# Side-chain preferences at a minibinder's interface with a fungal cupin

## The starting design and its site

The starting design is a helical minibinder of 78 residues. Its target is a Cupin 2 conserved barrel domain-containing protein from Leotiomycetes, of which the sequence below may represent a single domain. All structures and binding effects described here are computed, with none measured.

Target sequence: MSDSKPQLPAQEPPYDPSRPFPDLQLLYNNRIPNCPGMSIVAFQVNFLPNASTPPHTHPGAFVSANVVSGYVFNKMNDDPMELFGPGETFTEHPGCRHTISDNASATEPAMIVATMIVDTKVVEMNGIHGLLVIDEKYRQMVQEAQQKSQGPRA

Starting design: GKRSSSQIQFILLFNEEIYEEVIKVIKEAEKKGKSEKEIADEAAEKFISFHDDYDEDDKKVVYKEMELFVKDYFMLQQ

In silico complex, binder last:
């Protein structure tokens, strides 16, 4: 039958750098003619089973996310973690810290489309690093976990 | 086949030194008028230079994934 909807856990999980990082696929980057100086950039975010994104910010970007398939956990700032499934949406205001962005399933993939409205110059100057900045504490944690990896394959 | 999170994309997001050096290669090759494929190959070679322990299968993965990274990089520059 259909897959079971995951449950919200009793405790919000701490970030675990051994979990796979999601795959980011650029869908488009367009200047917005009726909002000069701003661009709209969209990514398909593919979460393998158990995938998890470290805490991060989208500097200067307004983000709108649509869940296409599967289920994800989302937590911003100190707000409670929420569960989102297919057809559901959430937004992130500029300066918001995205503290949990995880596949809610250890066994099934998930996919979202994340659309960002951001200053054109930021995208042109900084590329992906102008759109996604991993928190410094977690950057170090992830780098230490990576020292155990021997190559580009899983 | 099997799809882990892209290891190339992951490393480029988390290692600023590798990212900056790869971007320098891309920008220099672009200024010399090289094709997107040539740019991706040179970027892949720079990325590989940071990883002494890659075998030939690892290198093939880097060349393939760098093609996608370079394409995305230029889409973000348009």
């Amino acid at each position: 039958m259909s897959d079971s909807k995951p449950q919200l856990p009793a405790q919000e999980p701490p970030y675990d750098p051994s979990r796979p990082f999601p795959d980011l696929q650029l869908l488009y980057n367009n200047r917005i003619p009726n909002c000069p100086g701003m661009s709209i950039v969209a990514f398909q975010v593919n979460f393998l089973p158990n995938a998890s994104t470290p805490p991060h910010t989208h500097p200067g970007a307004f983000v709108s996310a649509n869940v296409v398939s599967g289920y994800v956990f989302n937590k911003m700032n100190d707000d409670p973690m929420e569960l989102f499934g297919p057809g559901e949406t959430f937004t992130e205001h500029p300066g918001c810290r995205h503290t949990i962005s995880d596949n809610a399933s250890a066994t099934e993939p998930a996919m979202i489309v994340a659309t960002m409205i951001v200053d054109t110059k930021v995208v042109e100057m900084n590329g992906i690093h102008g759109l996604l900045v991993i928190d410094e504490k977690y950057r170090q944690m992830v780098q230490e976990a990576q020292q155990k990896s021997q190559g580009p394959r899983a | 086949g099997k799809r882990s999170s892209s290891q190339i994309q992951f490393i480029l997001l988390f290692n600023e030194e590798i990212y900056e050096e790869v971007i320098k290669v891309i920008k220099e090759a672009e200024k010399k008028g090289k094709s997107e494929k040539e740019i991706a190959d040179e970027a892949a070679e720079k990325f590989i230079s940071f990883h002494d322990d890659y075998d030939e299968d690892d290198k093939k993965v880097v060349y393939k994934e760098m093609e996608l990274f370079v394409k995305d990089y230029f889409m973000l520059q348009q």

The binder meets the target mainly through two helices. On helix 1, F10, L13 and F14 lie against a largely hydrophobic surface that includes target F21, I128, L132, I134 and V142. At the end of helix 4, D72, M75 and L76 gather around target L26, which belongs to a strand. Binder Y19, on helix 2, rests against target H129, while binder D55, D57 and D58 form salt bridges with R153 in the target's tail.

Each design below is made from the current lead, the best design up to that point, and is compared with it.

## Helix 1 and the margins of the site

The first design carries K2V. Binder K2 sits in the N-terminal loop and has no lasting contact with the target. The edit is predicted to be harmless, though without benefit, and the starting design remains the current lead. Valine also stays clear of the target, which probably explains why losing the charge matters so little.

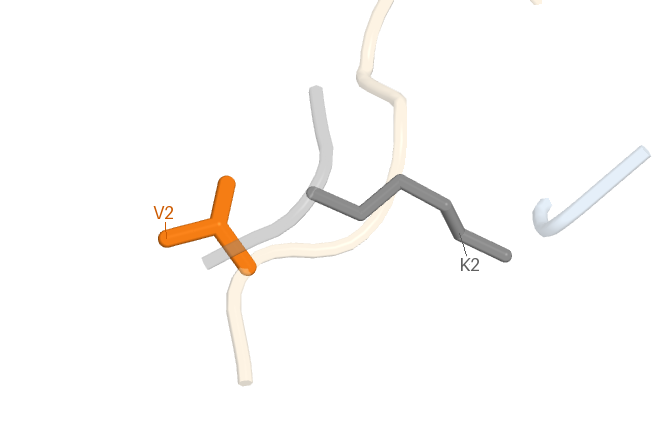
The K2V site, with the old binder superimposed on the new pose, the old side chain gray and the new one orange; target residues, blue in the close-ups, are too distant to appear here. Each close-up shows one of several predicted models, with close polar atoms joined by dashes; the text follows the consensus of the predictions, so the two can differ.

The next design combines Q9N with Q78H. On helix 1, Q9 lies against target L24 and hydrogen-bonds to its backbone, while the terminal Q78 only grazes target N29, R31 and E124. The pair is expected to reduce affinity and is not kept. Neither new residue holds a contact, and binder Q7 leaves target P152. Asparagine may be too short to reach the backbone that glutamine bonds to, although the two edits cannot be judged separately.

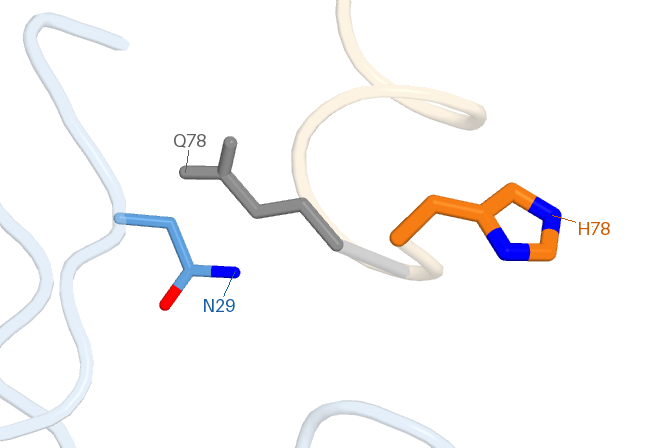
The Q78H edit, shown with target N29.

Y19S and D58Y alter two separate margins of the site. Y19 leans on target H129, and D58, on helix 4, touches target P152 while pairing with R153. This design underperforms in silico and is set aside. S19 hydrogen-bonds to target H129, but Y58 merely brushes target G151 and P152. The pose shifts, taking binder F10 away from target V142 and Q146 and toward P22 and L24. Loss of the salt bridge, the aromatic contact or both could be responsible.

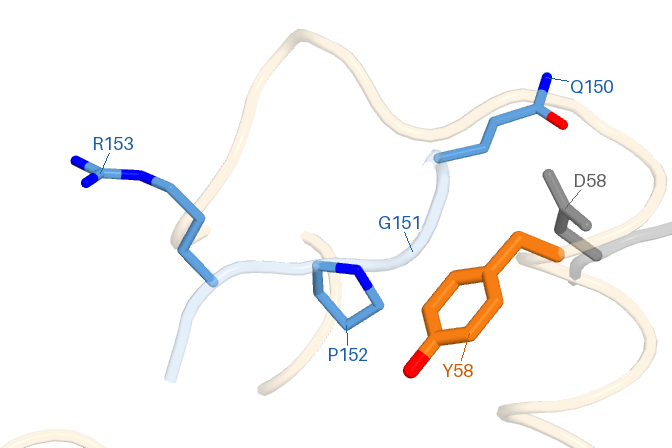
The D58Y edit beside target Q150, G151, P152 and R153.

In the design with R3L and F10L, the replaced residues are a loop arginine in faint contact with target D23 and a helix 1 phenylalanine lying against target F21, V142 and Q146. It is expected to be a stronger binder and becomes the current lead, with both edits carried forward. L3 has no stable contact, and L10 keeps the partners of the phenylalanine.

In the shifted pose, binder S6 rests on target F21 and bonds to its backbone, and Q9 gains a hydrogen bond to target D23. Some contacts lapse: those of binder Q7, L13 and F14 with target P152, R139 and F21, respectively. The smaller leucine may let helix 1 settle more favorably, but a contribution from R3L cannot be excluded.

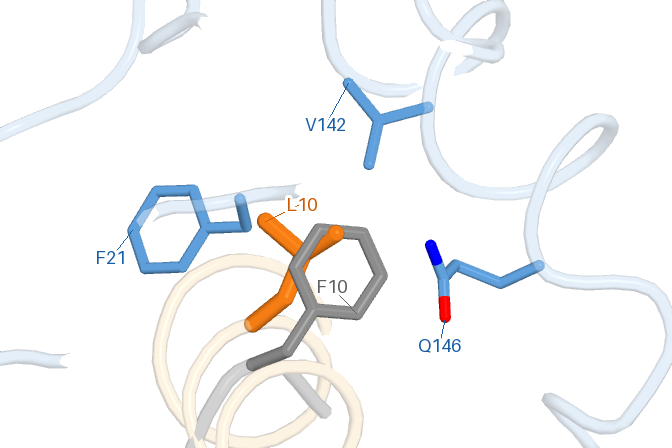
The F10L edit among target F21, V142 and Q146.

## Helix 4 and the peripheral contacts

Q77N shortens a residue at the end of helix 4 that hydrogen-bonds to the backbone of target E124. The edit is predicted to be harmful, so glutamine stays. N77 makes only glancing contact with target V123, E124 and G127. Since the amide group is retained, the likely problem is reach, with one methylene fewer leaving the bond unmade.

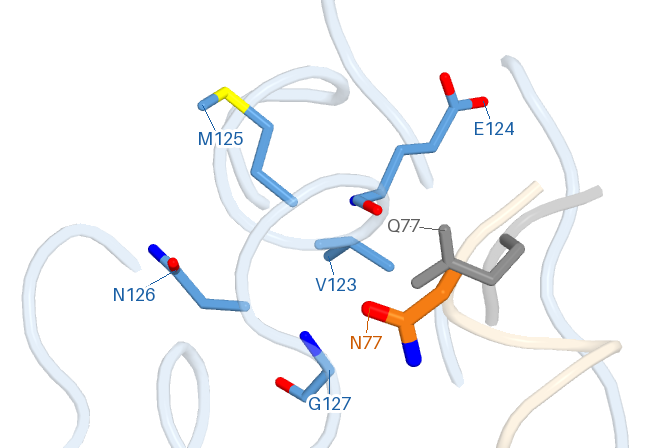
The Q77N edit alongside target V123, E124, M125, N126 and G127.

Earlier in the same helix, D72I replaces an aspartate that lies against target L26. The result is expected to be a far weaker binder and is discarded. No reliable pose emerges, so contacts cannot explain the loss. A hydrophobic side chain might seem a natural partner for leucine, but this position may need a polar group or may accommodate a β-branched residue poorly.

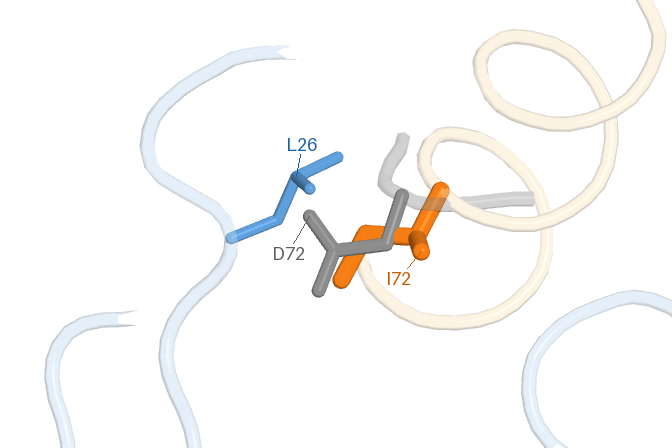
The D72I edit next to target L26.

H51T changes a loop histidine that only skims target Q150. In silico, the design performs about as well as the current lead, which is retained. T51 has no persistent contact. Elsewhere, binder Y19 gains a hydrogen bond to the backbone of target N126, and binder E16 loses its salt bridge with target R139. These changes may offset each other, or both may be minor.

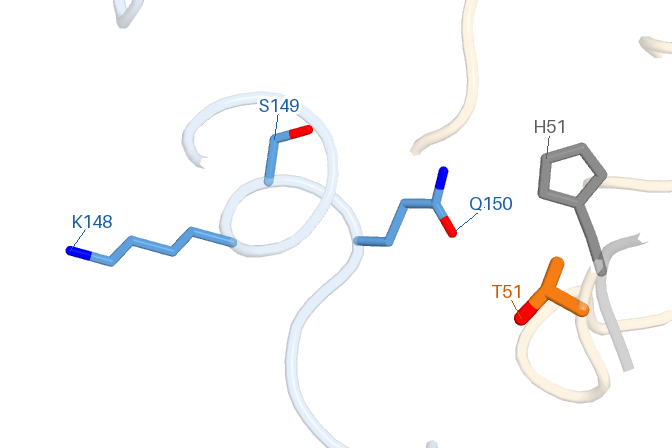
The H51T edit with target K148, S149 and Q150.

Another design pairs E16P with H51D, replacing the helix 2 glutamate that bridges to target R139 and the histidine near target Q150. Together the edits are expected to reduce affinity, and neither is adopted. P16 scarcely reaches target H129 and R139, and D51 makes no sustained contact. The lost salt bridge is a doubtful explanation on its own, because the previous design loses it without penalty. The new charge at position 51, or its combination with proline, may matter instead.

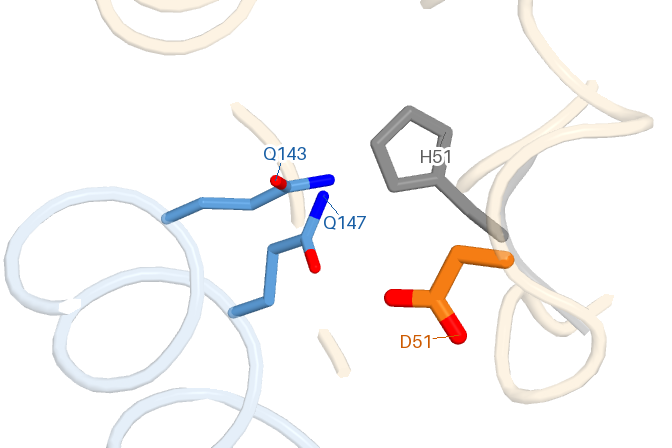
The H51D edit with target Q143 and Q147, the old binder superimposed on the new pose.

L68R puts a charged residue on helix 4 in place of a leucine with no regular partner on the target. This design outperforms the current lead by a wide margin in silico and takes its place. R68 forms a salt bridge with target D23, while binder S5 and Q9 give up their hydrogen bonds to that aspartate. The long, positive side chain probably suits the carboxylate better than those neutral donors do, and it brings an unused position into the interface.

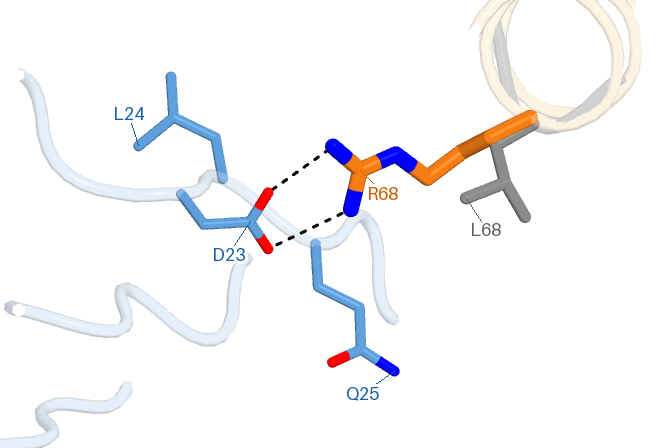
The L68R edit near target D23, L24 and Q25.

## The hydrophobic surface and its rim

L13A and L76K change one leucine on each of the main helices. L13 contacts target F21, I128 and L132 and makes a backbone hydrogen bond to H129. L76 sits among target L26, N29, V123, G127 and I128, with its backbone bonded to N29. The combination is predicted to be very harmful and is dropped. The binder can no longer be placed with confidence. Alanine removes much of one nonpolar side chain and lysine brings charge to a mostly nonpolar patch, so either could plausibly undermine the interface.

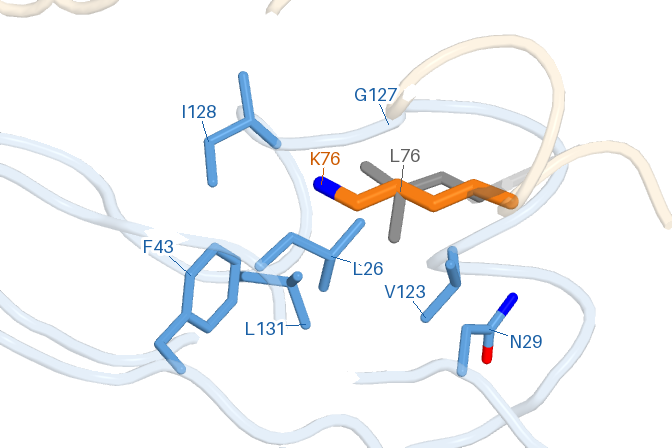
The L76K edit, overlaid on the earlier design's pose, with target L26, N29, F43, V123, G127, I128 and L131.

F14V reduces the size of a helix 1 residue that lies along R139, V142, Q143 and Q146 of a target helix. The edit is expected to enhance affinity, and it joins R3L, F10L and L68R in the current lead. V14 keeps all those partners except Q146, and binder L13 now reaches target I134. The aromatic ring appears unnecessary, and a compact side chain may leave the neighboring leucine room to fit more closely.

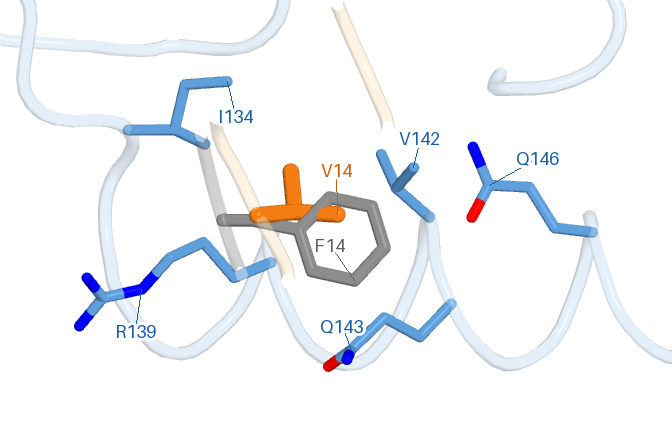
The F14V edit among target I134, R139, V142, Q143 and Q146.

Nearby on helix 1, L12I swaps a leucine for its isomer at a position whose backbone hydrogen-bonds to target H129. Predicted affinity is essentially unchanged, and leucine is kept. I12 makes the same bond, consistent with a main-chain interaction that depends little on how the side chain branches.

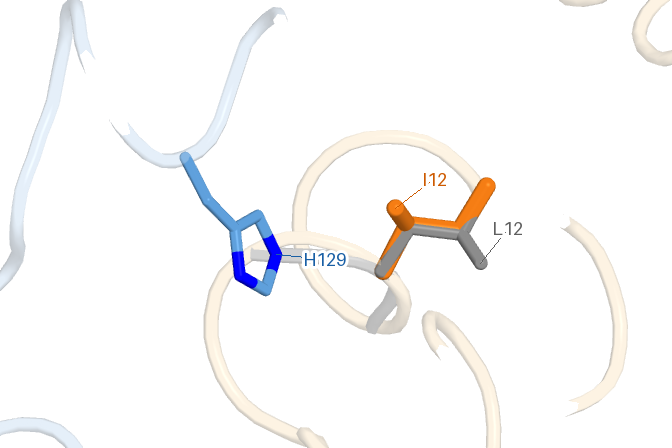
The L12I edit beside target H129.

E16P is next made alone, on a current lead in which E16 only brushes target H129. It is predicted to be harmless but is not carried forward. P16 has no firm contact, while binder N15 gains a hydrogen bond to target Q143. Proline is often tolerated at the start of a helix, as it seems to be here. This points toward H51D in the earlier pair, although the two backgrounds differ.

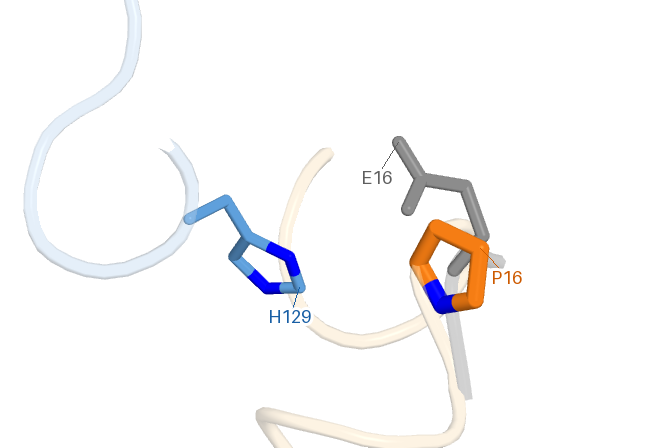
The E16P edit, shown with target H129.

On helix 4, M75I replaces a methionine that rests on target L26 and bonds through its backbone to target N29. The design is expected to bind about as well as the current lead, which stands. Isoleucine preserves both interactions, suggesting that another nonpolar residue of similar size can serve here.

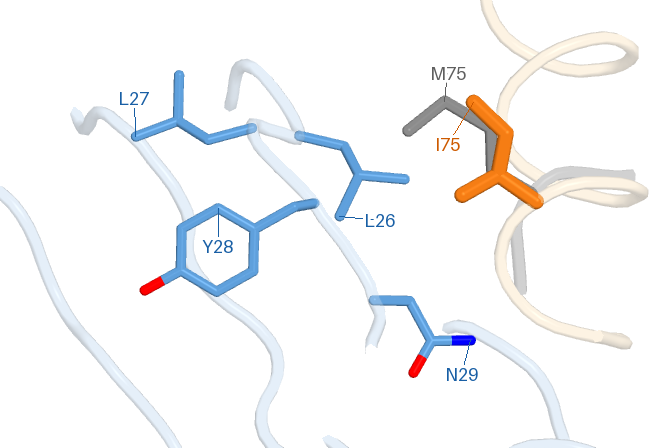
The M75I edit along target L26, L27, Y28 and N29.

V14A and D72N come together in the following design. V14 contacts target R139, V142 and Q143, and D72 contacts target L26. The pair is neutral in silico and is not retained. A14 still touches target R139 and V142 and makes a backbone hydrogen bond to Q143, while N72 stays against target L26. Binder Q9, L10 and N15 gain contacts with target F21, P54 and Q143, respectively, and L13 loses target I134. Unless the edits compensate for each other, position 14 tolerates a very small residue, and position 72 depends more on shape or polarity than on charge.

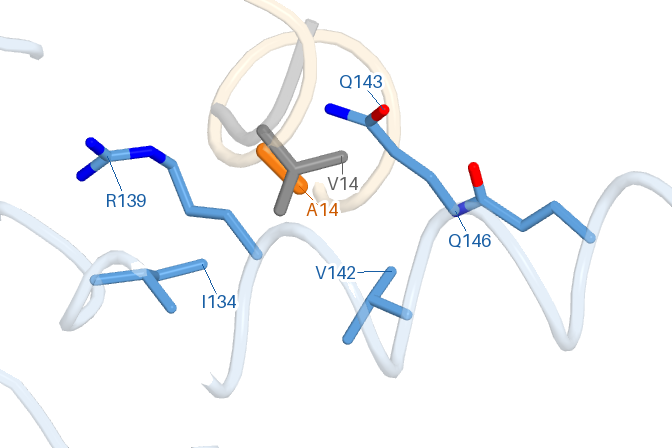
The V14A edit with target I134, R139, V142, Q143 and Q146.

E16L places a hydrophobic residue at the start of helix 2, where glutamate lightly touches target H129. No appreciable change in affinity is expected, and the current lead stays. Leucine's contact with the histidine is just as slight, so it probably buries too little surface to help.

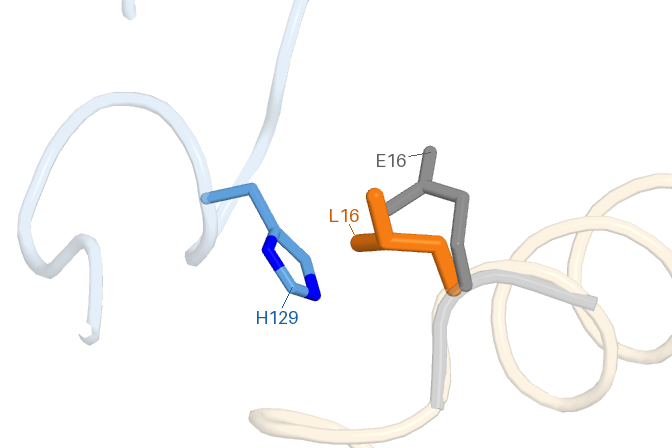
The L16 and E16 side chains of the E16L edit, near target H129.

L13Q introduces an amide where leucine lies against target F21, I128, L132 and I134. This design is expected to be a weaker binder and is rejected. Of those partners, Q13 keeps only I134. Binder Q9 gains contact with target F21, but the hydrogen bonds from Y19 to the backbone of target N126 and from the L76 backbone to target N29 disappear. A polar group probably suits this hydrophobic patch poorly, and the disturbance seems to extend beyond helix 1.

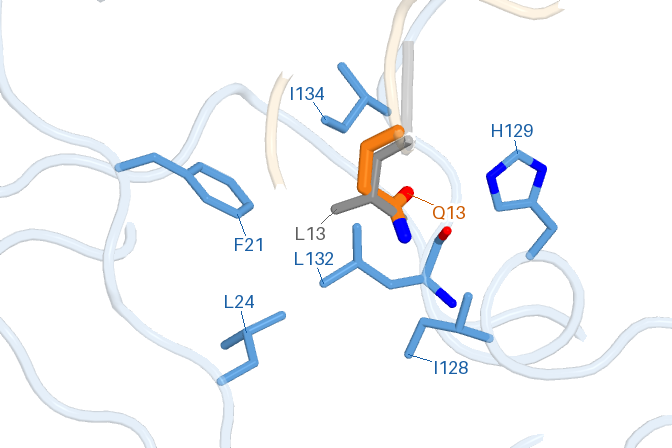
The L13Q edit among target F21, L24, I128, H129, L132 and I134.

N15D adds a negative charge in the loop after helix 1, where asparagine makes marginal contact with target Q143. The design is level with the current lead in silico and does not replace it. Both D15 and binder E17 form salt bridges with target R153, and V14 reaches target I134. The added contacts bring no evident gain, perhaps because ion pairs with an exposed chain end are worth little.

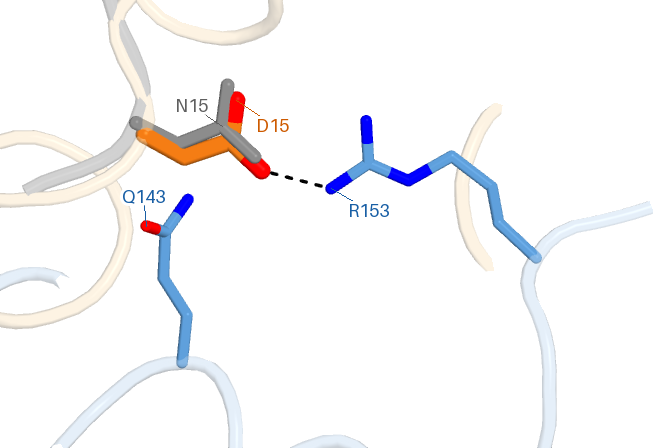
The N15D edit with target Q143 and R153.

E16K reverses the charge of the glutamate that grazes target H129. The edit is predicted to be harmless, with no advantage that would change the current lead. K16 does settle against the histidine, but the similar outcomes for proline, leucine and lysine suggest that this side chain contributes little.

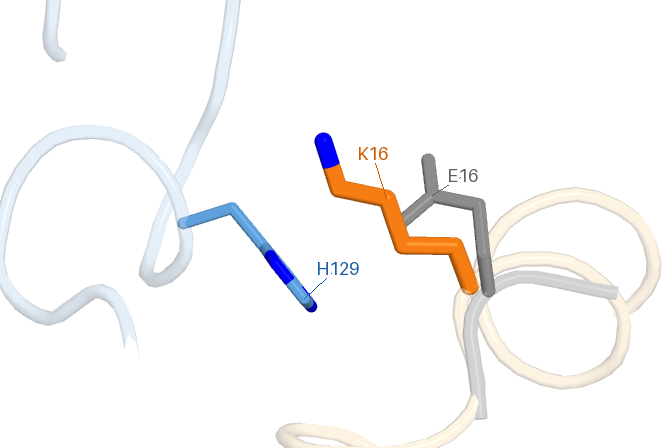
The E16K edit next to target H129.

## The interface as a whole

The best design overall carries R3L, F10L, F14V and L68R. It is expected to be a far stronger binder than the starting design, and its interface is predicted with confidence.

Final design: GKLSSSQIQLILLVNEEIYEEVIKVIKEAEKKGKSEKEIADEAAEKFISFHDDYDEDDKKVVYKEMERFVKDYFMLQQ

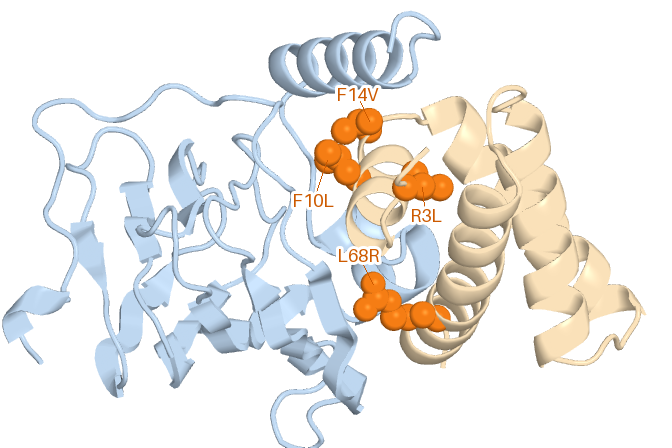
The final complex, with the target pale blue, the binder pale orange and the side chains that differ from the start shown as orange spheres.

The predictions favor an aliphatic face on helix 1. Leucine at position 13 covers target F21, I128, L132 and I134, and a compact valine is preferred to phenylalanine at position 14. Leucine at position 10 fits against target F21 and V142, though its apparent benefit is seen only together with R3L. Around this face, S6, Q9 and Y19 supply hydrogen bonds to the target's backbone.

On helix 4, the clearest predicted preference is for arginine at position 68, opposite target D23. The modelled interface also favors a small polar residue at 72, methionine or isoleucine at 75, leucine at 76 between target L26 and V123, and glutamine at 77 to reach the backbone of target E124. Binder positions 2, 12, 15 and 16 accept the single edits tried.

The predictions argue against a polar residue at 13, isoleucine at 72 and a shorter amide at 77. Less certainly, because the evidence comes from paired edits, they also disfavor Q9N with Q78H, Y19S with D58Y, L13A with L76K, and aspartate at 51. Extra contacts at the rim offer little computed gain, so the features to preserve are the nonpolar contacts of both helices and the salt bridge to target D23.